# Mutating a nanobody against a helical site on a DUF2292 protein

A helix that mixes small alanines and greasy leucines with charged side chains poses a particular problem: a binder must cover the nonpolar surface while leaving the nearby charges either solvated or paired. Such a helix, with the loop that follows it, forms the main site on this target, a DUF2292 domain-containing protein from Planctomycetota. All structures and binding outcomes here are computed, and none is measured.

Target sequence: MKIADQSAIFVPMVTQGTTPTNQHKVTQLREAMAAILLEILQRGFHGTAGIELSVQDGTIQHIRRRVERIER

Starting nanobody (VHH): QVQLVESGGGLVQAGDSLTLSCAASGRTSSITAMGWFRQHPGKEREFVASILARSGITYYADSVKGRFTISRDDVKNMVYLQMNSLKPEDTAVYYCAAIASLSGGSDVPLKIYWGQGTQVTVSS

Modelled complex:
């Protein structure tokens, strides 16, 4: 259930999730995760990967990816 | 489904440049990222570079940073790998890859598509 469903009683404020900035960042996040999977789902990859989001007042500021290989 | 065809490989001298091309066809709108991998003789395939389908953000393996550039032409559904300052250690079969979403609603329905590979040989 989305909390936004309760805003239908009054003219709802635009949520930060629908702003152009956040929509662009969410698209980038989805693509970055897919590219990380392409990079790491290979025989012989050992290590860790992750994505970190910096958020200010509900708005995504930065998306940082990390892929760390363990050489053996 | 997605089909990928590489071209542009060949024999070059150390220090030369070479451009690889990858033509994508089929359900290309489902592609979320594309990339290049390479496989040295007797070794596992390793990541070289990738490019995000919509944002165009690029990523590179440390061993090729500053020498290789991945780019795309959305009109032609082409992805390129510009390889400069080639070294004998770059000798490998290079594969184009794409990762695509098979359905719009699932967290995990991704498929990786591969080309047949193109040989790059760098002589000293």
């Amino acid at each position: 259930m989305k909390i936004a469903d309760q805003s239908a009683i009054f003219v709802p404020m635009v949520t930060q999730g629908t702003t152009p900035t956040n929509q662009h960042k969410v698209t980038q996040l989805r693509e970055a995760m897919a590219a990380i999977l392409l990079e790491i789902l290979q025989r012989g990859f050992h290590g860790t990967a992750g994505i970190e989001l910096s958020v200010q007042d509900g708005t995504i500021q930065h998306i940082r990816r990390r892929v760390e290989r363990i050489e053996r | 489904q997605v089909q990928l065809v590489e071209s542009g490989g060949g024999l070059v001298q150390a220090g030369d440049s070479l451009t690889l091309s990858c033509a994508a066809s089929g359900r290309t709108s489902s592609i979320t990222a594309m990339g290049w991998f390479r496989q040295h003789p007797g070794k596992e395939r390793e990541f070289v570079a990738s490019i995000l389908a919509r944002s165009g953000i690029t990523y590179y393996a440390d061993s090729v940073k500053g020498r290789f550039t991945i780019s795309r032409d959305d009109v032609k559904n082409m992805v390129y790998l510009q390889m400069n300052s080639l070294k004998p250690e770059d000798t490998a079969v290079y594969y184009c890859a794409a990762i695509a979403s098979l359905s719009g609603g699932s967290d995990v329905p991704l498929k990786i598509y591969w080309g047949q590979g193109t040989q790059v040989t760098v002589s000293s």

Numbering runs sequentially along each chain and follows no antibody scheme. Initially, the binder's CDR2 lies against target T27, Q28, E31, A32 and R65, while CDR1 and CDR3 cover A34, A35 and L38. The framework reaches target L38, E39, Q42 and G44. Each candidate is compared with its parent, the best design so far.

## 1. S55A

When introduced into this binder, S55A is predicted to improve binding. The CDR2 serine rests against target Q28 and hydrogen bonds to target E31 through both backbone and side chain. Alanine keeps the packing and the backbone bond, giving up only the hydroxyl's bond. That bond may not repay the cost of stripping water from the hydroxyl. This candidate becomes the parent.

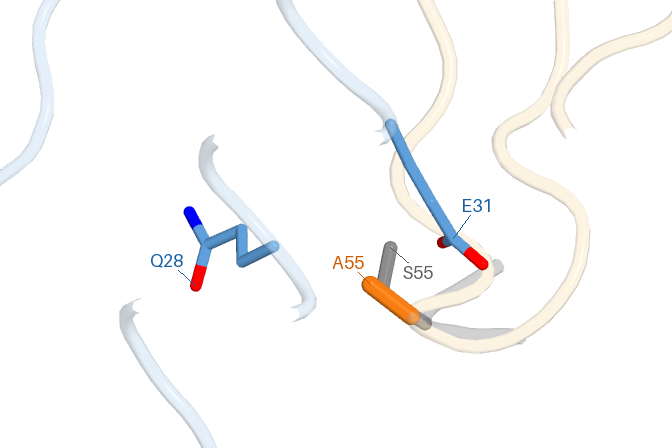
S55A beside target Q28 and E31, with the old side chain gray, the new one orange and target residues blue. The close-ups each come from a single predicted structure, whose polar contacts are dashed; the text follows the consensus of the predictions, so the two can differ.

## 2. A33V and A55N

Once A33V and A55N are in the sequence, predicted affinity is far lower. In the parent, CDR1 A33 touches target A35, and A55 meets target Q28 and E31. The candidate has no reliable placement on the target. Both side chains grow, so crowding is plausible, but neither can be singled out. The parent is kept.

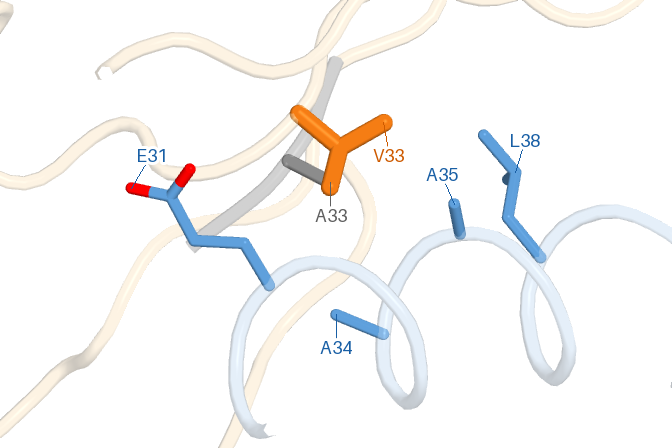
A33V with target E31, A34, A35 and L38.

## 3. I99M

I99M likely makes the binder neither tighter nor looser than the parent. In CDR3, isoleucine covers target A34 and L38. The longer, flexible methionine also reaches target L37, and binder A33 picks up target A34. The wider nonpolar contact brings no clear predicted benefit, perhaps because methionine loses more freedom on binding. The mutation is not retained.

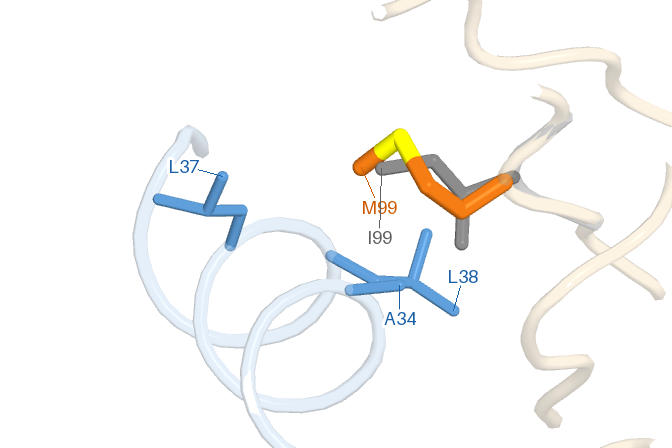
I99M with target A34, L37 and L38.

## 4. G35A and R54N

The short version for G35A with R54N: likely no change in binding. Alanine at CDR1 position 35 turns a glancing contact with target L38 into steady packing. In CDR2, asparagine loses the arginine's contact with target T27, but keeps the packing and backbone bond to target E31 and adds a side-chain hydrogen bond to it. The mutations may each be neutral or may cancel. The parent stands.

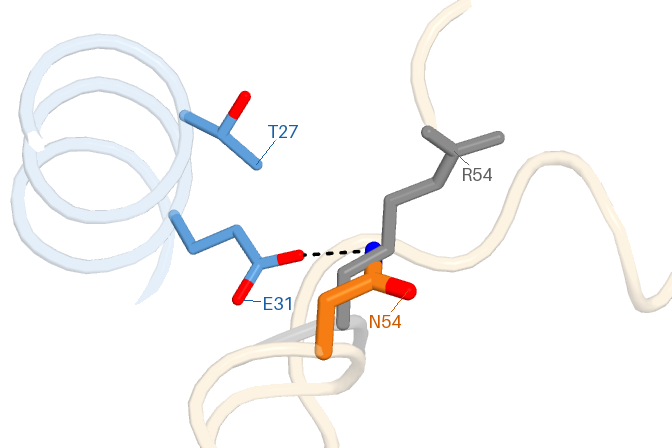
R54N with target T27 and E31.

## 5. L52F, A55P and I57G

When L52F, A55P and I57G are modeled together, the complex is severely destabilized, and no dependable binding geometry emerges. In the parent, these CDR2 residues cover target E31 and A32 (L52) and Q28 (A55 and I57). Phenylalanine adds bulk, glycine removes a packing side chain, and proline lacks the amide hydrogen that probably supplies A55's backbone bond to target E31. Any of these could be responsible. The candidate is dropped.

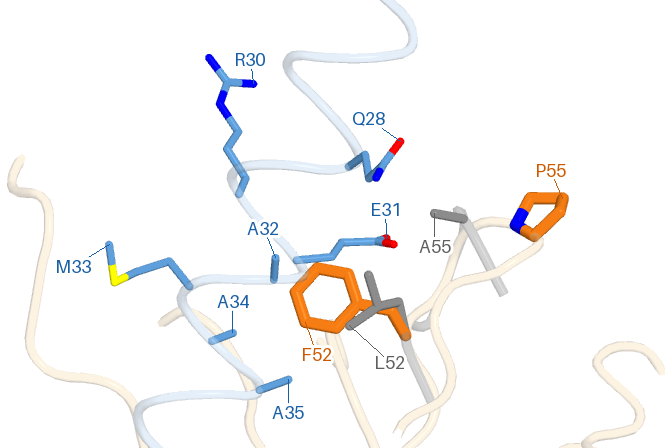
L52F and A55P, laid onto the parent's pose, with target Q28 and R30 through A35.

## 6. A33V

When introduced alone, A33V has no appreciable effect on predicted binding. Valine extends the alanine's contact with target A35 to E31 and A34, and binder Y59 also settles against target A35. Since valine is tolerated, the loss in candidate 2 probably comes from A55N or from the combination. The parent is unchanged.

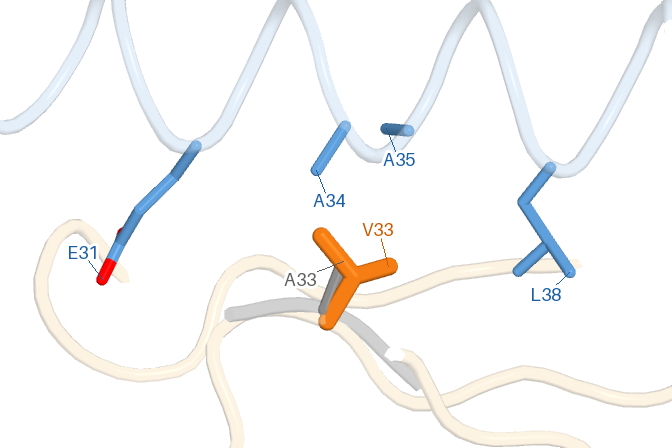
A33V against target E31, A34, A35 and L38.

## 7. A33V, A53G and Y59I

Once A33V, A53G and Y59I are in the sequence, expected affinity falls sharply, and the binder finds no convincing position. Valine is tolerated alone, which directs suspicion to CDR2. There, the parent's A53 makes a backbone hydrogen bond to target E31, and Y59 lies against target R65. Glycine could loosen the loop, while isoleucine lacks the flat ring that suits an arginine neighbor. None of these mutations is kept.

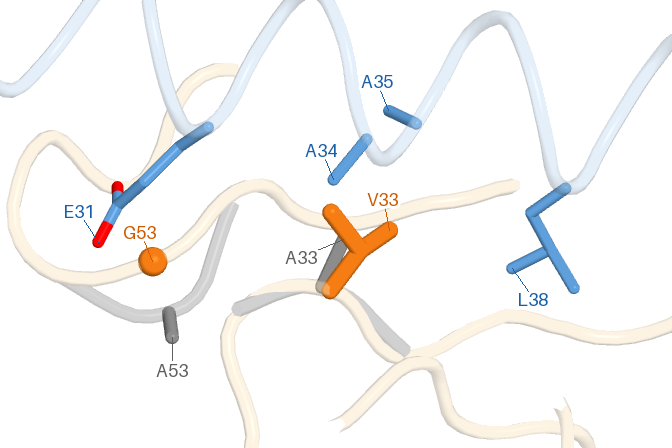
A33V and A53G, laid onto the parent's pose, with target E31, A34, A35 and L38.

## 8. A53V and I99E

A53V with I99E likely makes the binder far looser than the parent, with no credible complex to inspect. Glutamate would put a charge where isoleucine covers the nonpolar target A34 and L38, a probable desolvation penalty. Valine could also disturb the backbone bond from position 53 to target E31. The parent remains in place.

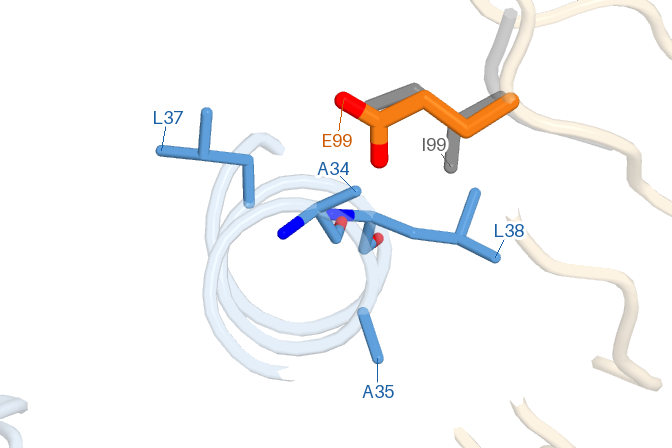
I99E, laid onto the parent's pose, with target A34, A35, L37 and L38.

## 9. T32Y, A33V and V108D

The short version for T32Y, A33V and V108D: likely better binding. Where CDR1 T32 touches only target A34, tyrosine also lies against target E31 and hydrogen bonds to target R30. V33 spans target A34, A35 and L38. Binder Y59 gains target A35 and I99 gains L37, while binder I112 loses L38. CDR3 position 108 makes no lasting contact as either valine or aspartate.

Tyrosine's ring and hydroxyl suit this boundary between nonpolar and charged surface, although no mutation can be credited individually. All three pass into the new parent.

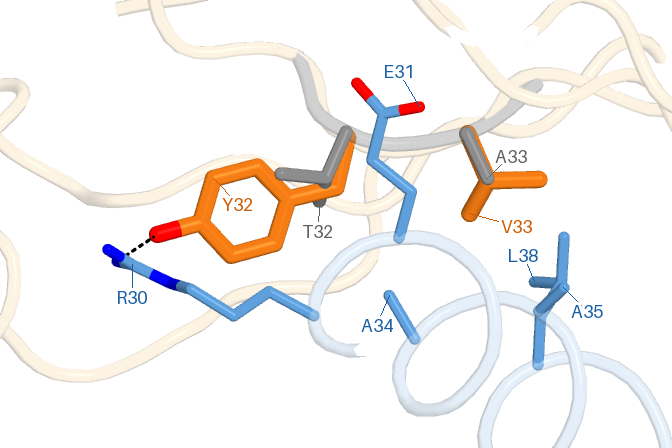
T32Y and A33V, with the old binder laid onto the new pose, beside target R30, E31, A34, A35 and L38.

## 10. Y32T, A53V and S103L

When Y32T, A53V and S103L are modeled, the complex is destabilized. Threonine loses the bond to target R30 and only grazes E31 and A34. Position 53 just brushes target E31 before and after, and CDR3 position 103 stays clear of the target. Binder V33 and I99 lose target L38 and L37, respectively, which binder I112 and L110 take up. The result is consistent with a useful tyrosine, though A53V or S103L may contribute. The parent is retained.

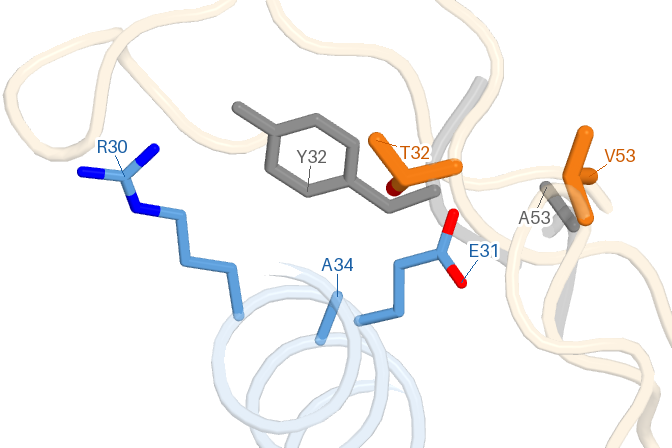
Y32T and A53V with target R30, E31 and A34.

## 11. S50D and L52H

When introduced into this binder, S50D and L52H are predicted to impair binding. CDR2 S50 only skims target A35, whereas aspartate forms a salt bridge with target R65 but sits near the like charge of target E39. Histidine keeps the leucine's contacts with target E31 and A32 and hydrogen bonds to R65.

The binder shifts, gaining contacts with target E31 and E39 while its V33, Y59 and I99 lose target L38, A35 and L37, respectively. Repulsion and lost nonpolar packing may outweigh the new polar bonds. Neither mutation is kept.

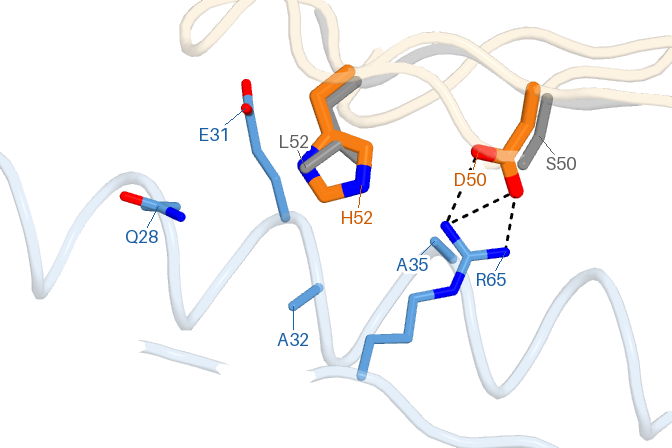
L52H and S50D with target Q28, E31, A32, A35 and R65.

## 12. G35R

Once G35R is in the sequence, predicted affinity is far lower, and no trustworthy pose remains. The parent's glycine lies just within reach of target L38. Alanine fits here in candidate 4, so the likely difficulty is arginine's size and charge in a tight, nonpolar space. The parent keeps its glycine.

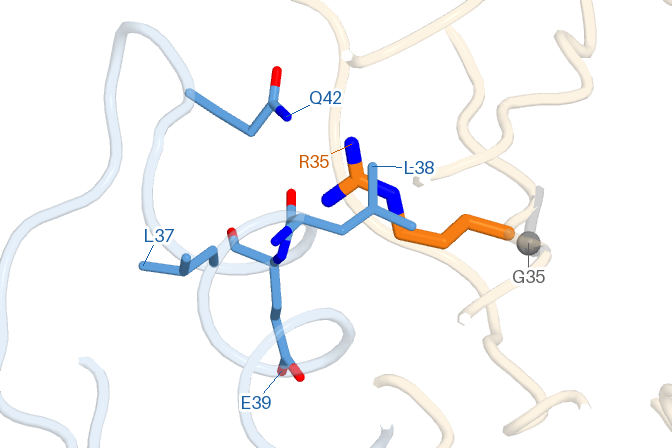
G35R, laid onto the parent's pose, with target L37, L38, E39 and Q42.

## 13. A53I and S106A

A53I with S106A likely makes the binder looser than the parent. Position 53 has only marginal contact with target E31 before and after, as does CDR3 position 106 with target R30. These contacts do not explain the loss, though a branched residue at 53 might alter the shape of CDR2. The candidate is set aside.

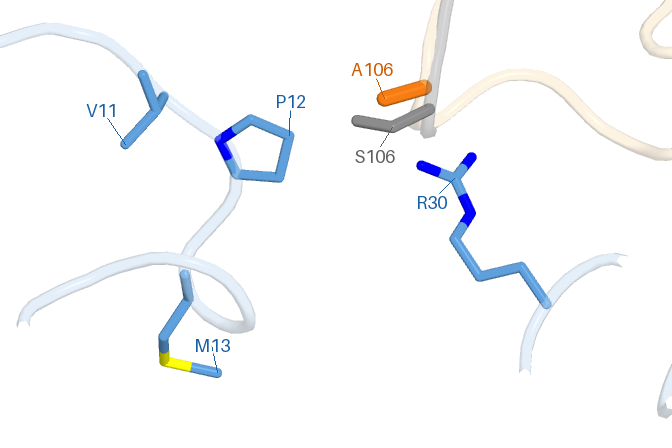
S106A with target V11, P12, M13 and R30.

## 14. S50F

The short version for S50F: likely worse binding. Phenylalanine replaces serine's faint contact with target A35 by packing against A35, L38 and E39. Binder A97 and I112 gain target L38, but V33 loses it and I99 loses target L37. Those two losses also occur in candidate 11, suggesting that larger residues at 50 can disturb the neighboring fit. S50 stays.

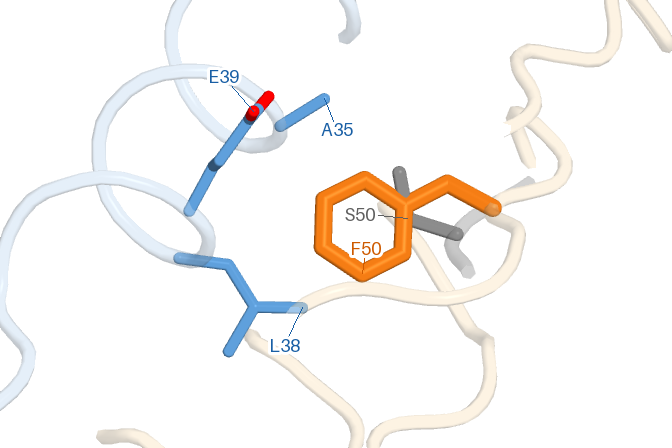
S50F with target A35, L38 and E39.

## 15. A53P, G104D and S106N

When A53P, G104D and S106N are modeled, the complex is strongly destabilized and has no well-defined arrangement. In the parent, A53 and S106 only brush target E31 and R30, respectively, and CDR3 G104 makes no consistent contact. Little direct contact is at stake, so the cause may be loop shape: adding proline and removing glycine both restrict the backbone. The parent is unchanged.

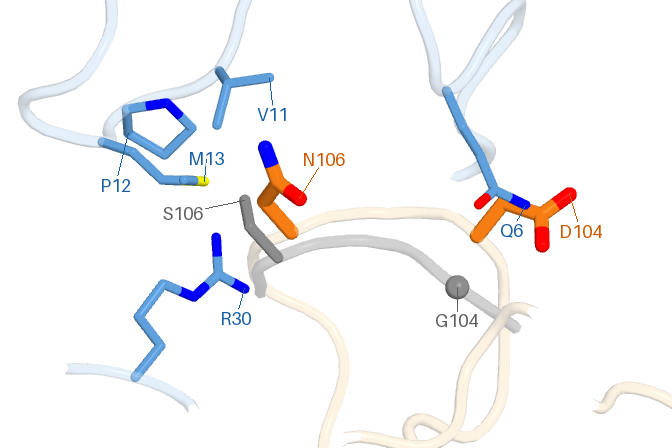
S106N and G104D, laid onto the parent's pose, with target Q6, V11, P12, M13 and R30.

## 16. V33I and A53L

When introduced into this binder, V33I and A53L greatly impair predicted binding, leaving no reliable pose. V33 already fits against target A34, A35 and L38, so isoleucine may overfill the space. Leucine likewise adds bulk near target E31, where alanine makes only light contact. The two effects cannot be separated, and neither mutation is retained.

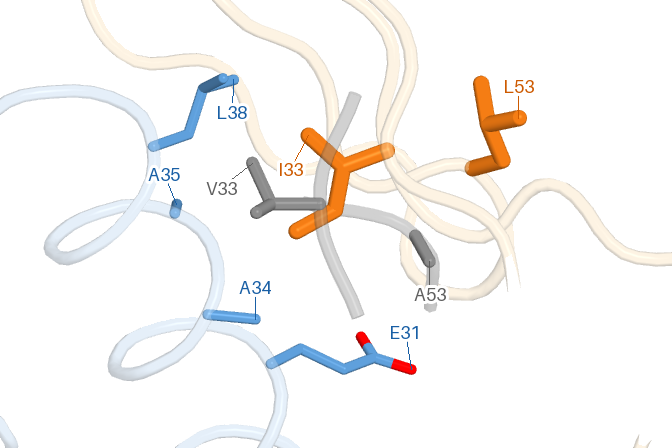
V33I and A53L with target E31, A34, A35 and L38.

## 17. M34T and I99M

Once M34T and I99M are in the sequence, predicted affinity is higher. Binder position 34, in CDR1, has no sustained target contact as either residue. M99 covers target A34, L37 and L38, as isoleucine does, and binder I112 regains target L38. I99M is neutral in candidate 3, so the gain could reflect an indirect effect of M34T, a better fit for methionine in this parent, or both. Both mutations are kept.

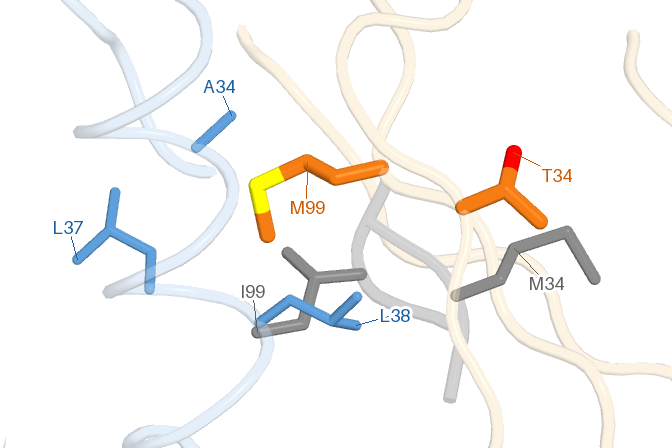
I99M and M34T with target A34, L37 and L38.

## The resulting design

Candidate 17 is the best overall, carrying T32Y, A33V, M34T, S55A, I99M and V108D. It is predicted to bind far better than the starting nanobody, with moderate confidence in the modeled interface.

Final sequence: QVQLVESGGGLVQAGDSLTLSCAASGRTSSIYVTGWFRQHPGKEREFVASILARAGITYYADSVKGRFTISRDDVKNMVYLQMNSLKPEDTAVYYCAAMASLSGGSDDPLKIYWGQGTQVTVSS

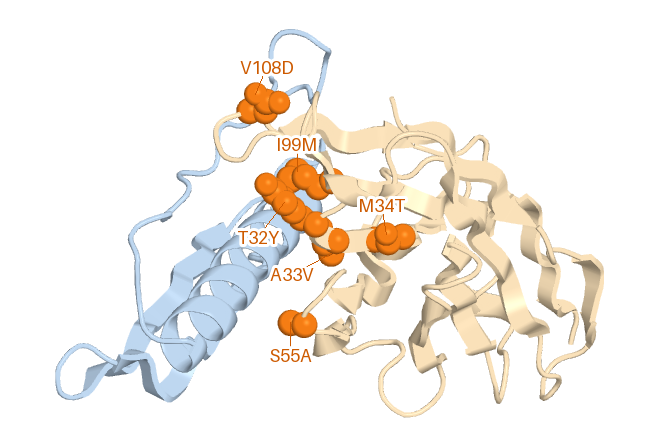
The whole final complex, with the target pale blue, the binder pale orange and side chains that differ from the start as orange spheres.

## What the predictions favor at this site

The predictions favor closely fitted nonpolar side chains over target A34, A35, L37 and L38. In the best design these are valine at binder position 33 and methionine at 99, supported by I112 and framework F37. At the charged edge, tyrosine at binder position 32 appears well suited to packing on the helix while bonding to target R30.

In CDR2, alanine is preferred to serine at 55, and the backbones of R54 and A55 hydrogen bond to target E31. Binder L52 covers target E31 and A32, I57 covers Q28, and Y59 lies against A35 and R65. Framework F47, W114 and E44 complete the interface at target E39, Q42 and R43, respectively, but are never varied.

Binder positions 35, 50 and 53 appear best kept small. Arginine at 35 and phenylalanine at 50 each weaken predicted binding alone. Every candidate that replaces A53 also fares worse, although each carries other mutations. Proline or glycine substitutions in CDR2 and acidic residues at 50 or 99 are suspect on similarly mixed evidence. Added contacts alone do not ensure a predicted gain, particularly when they displace existing packing on the target's leucines.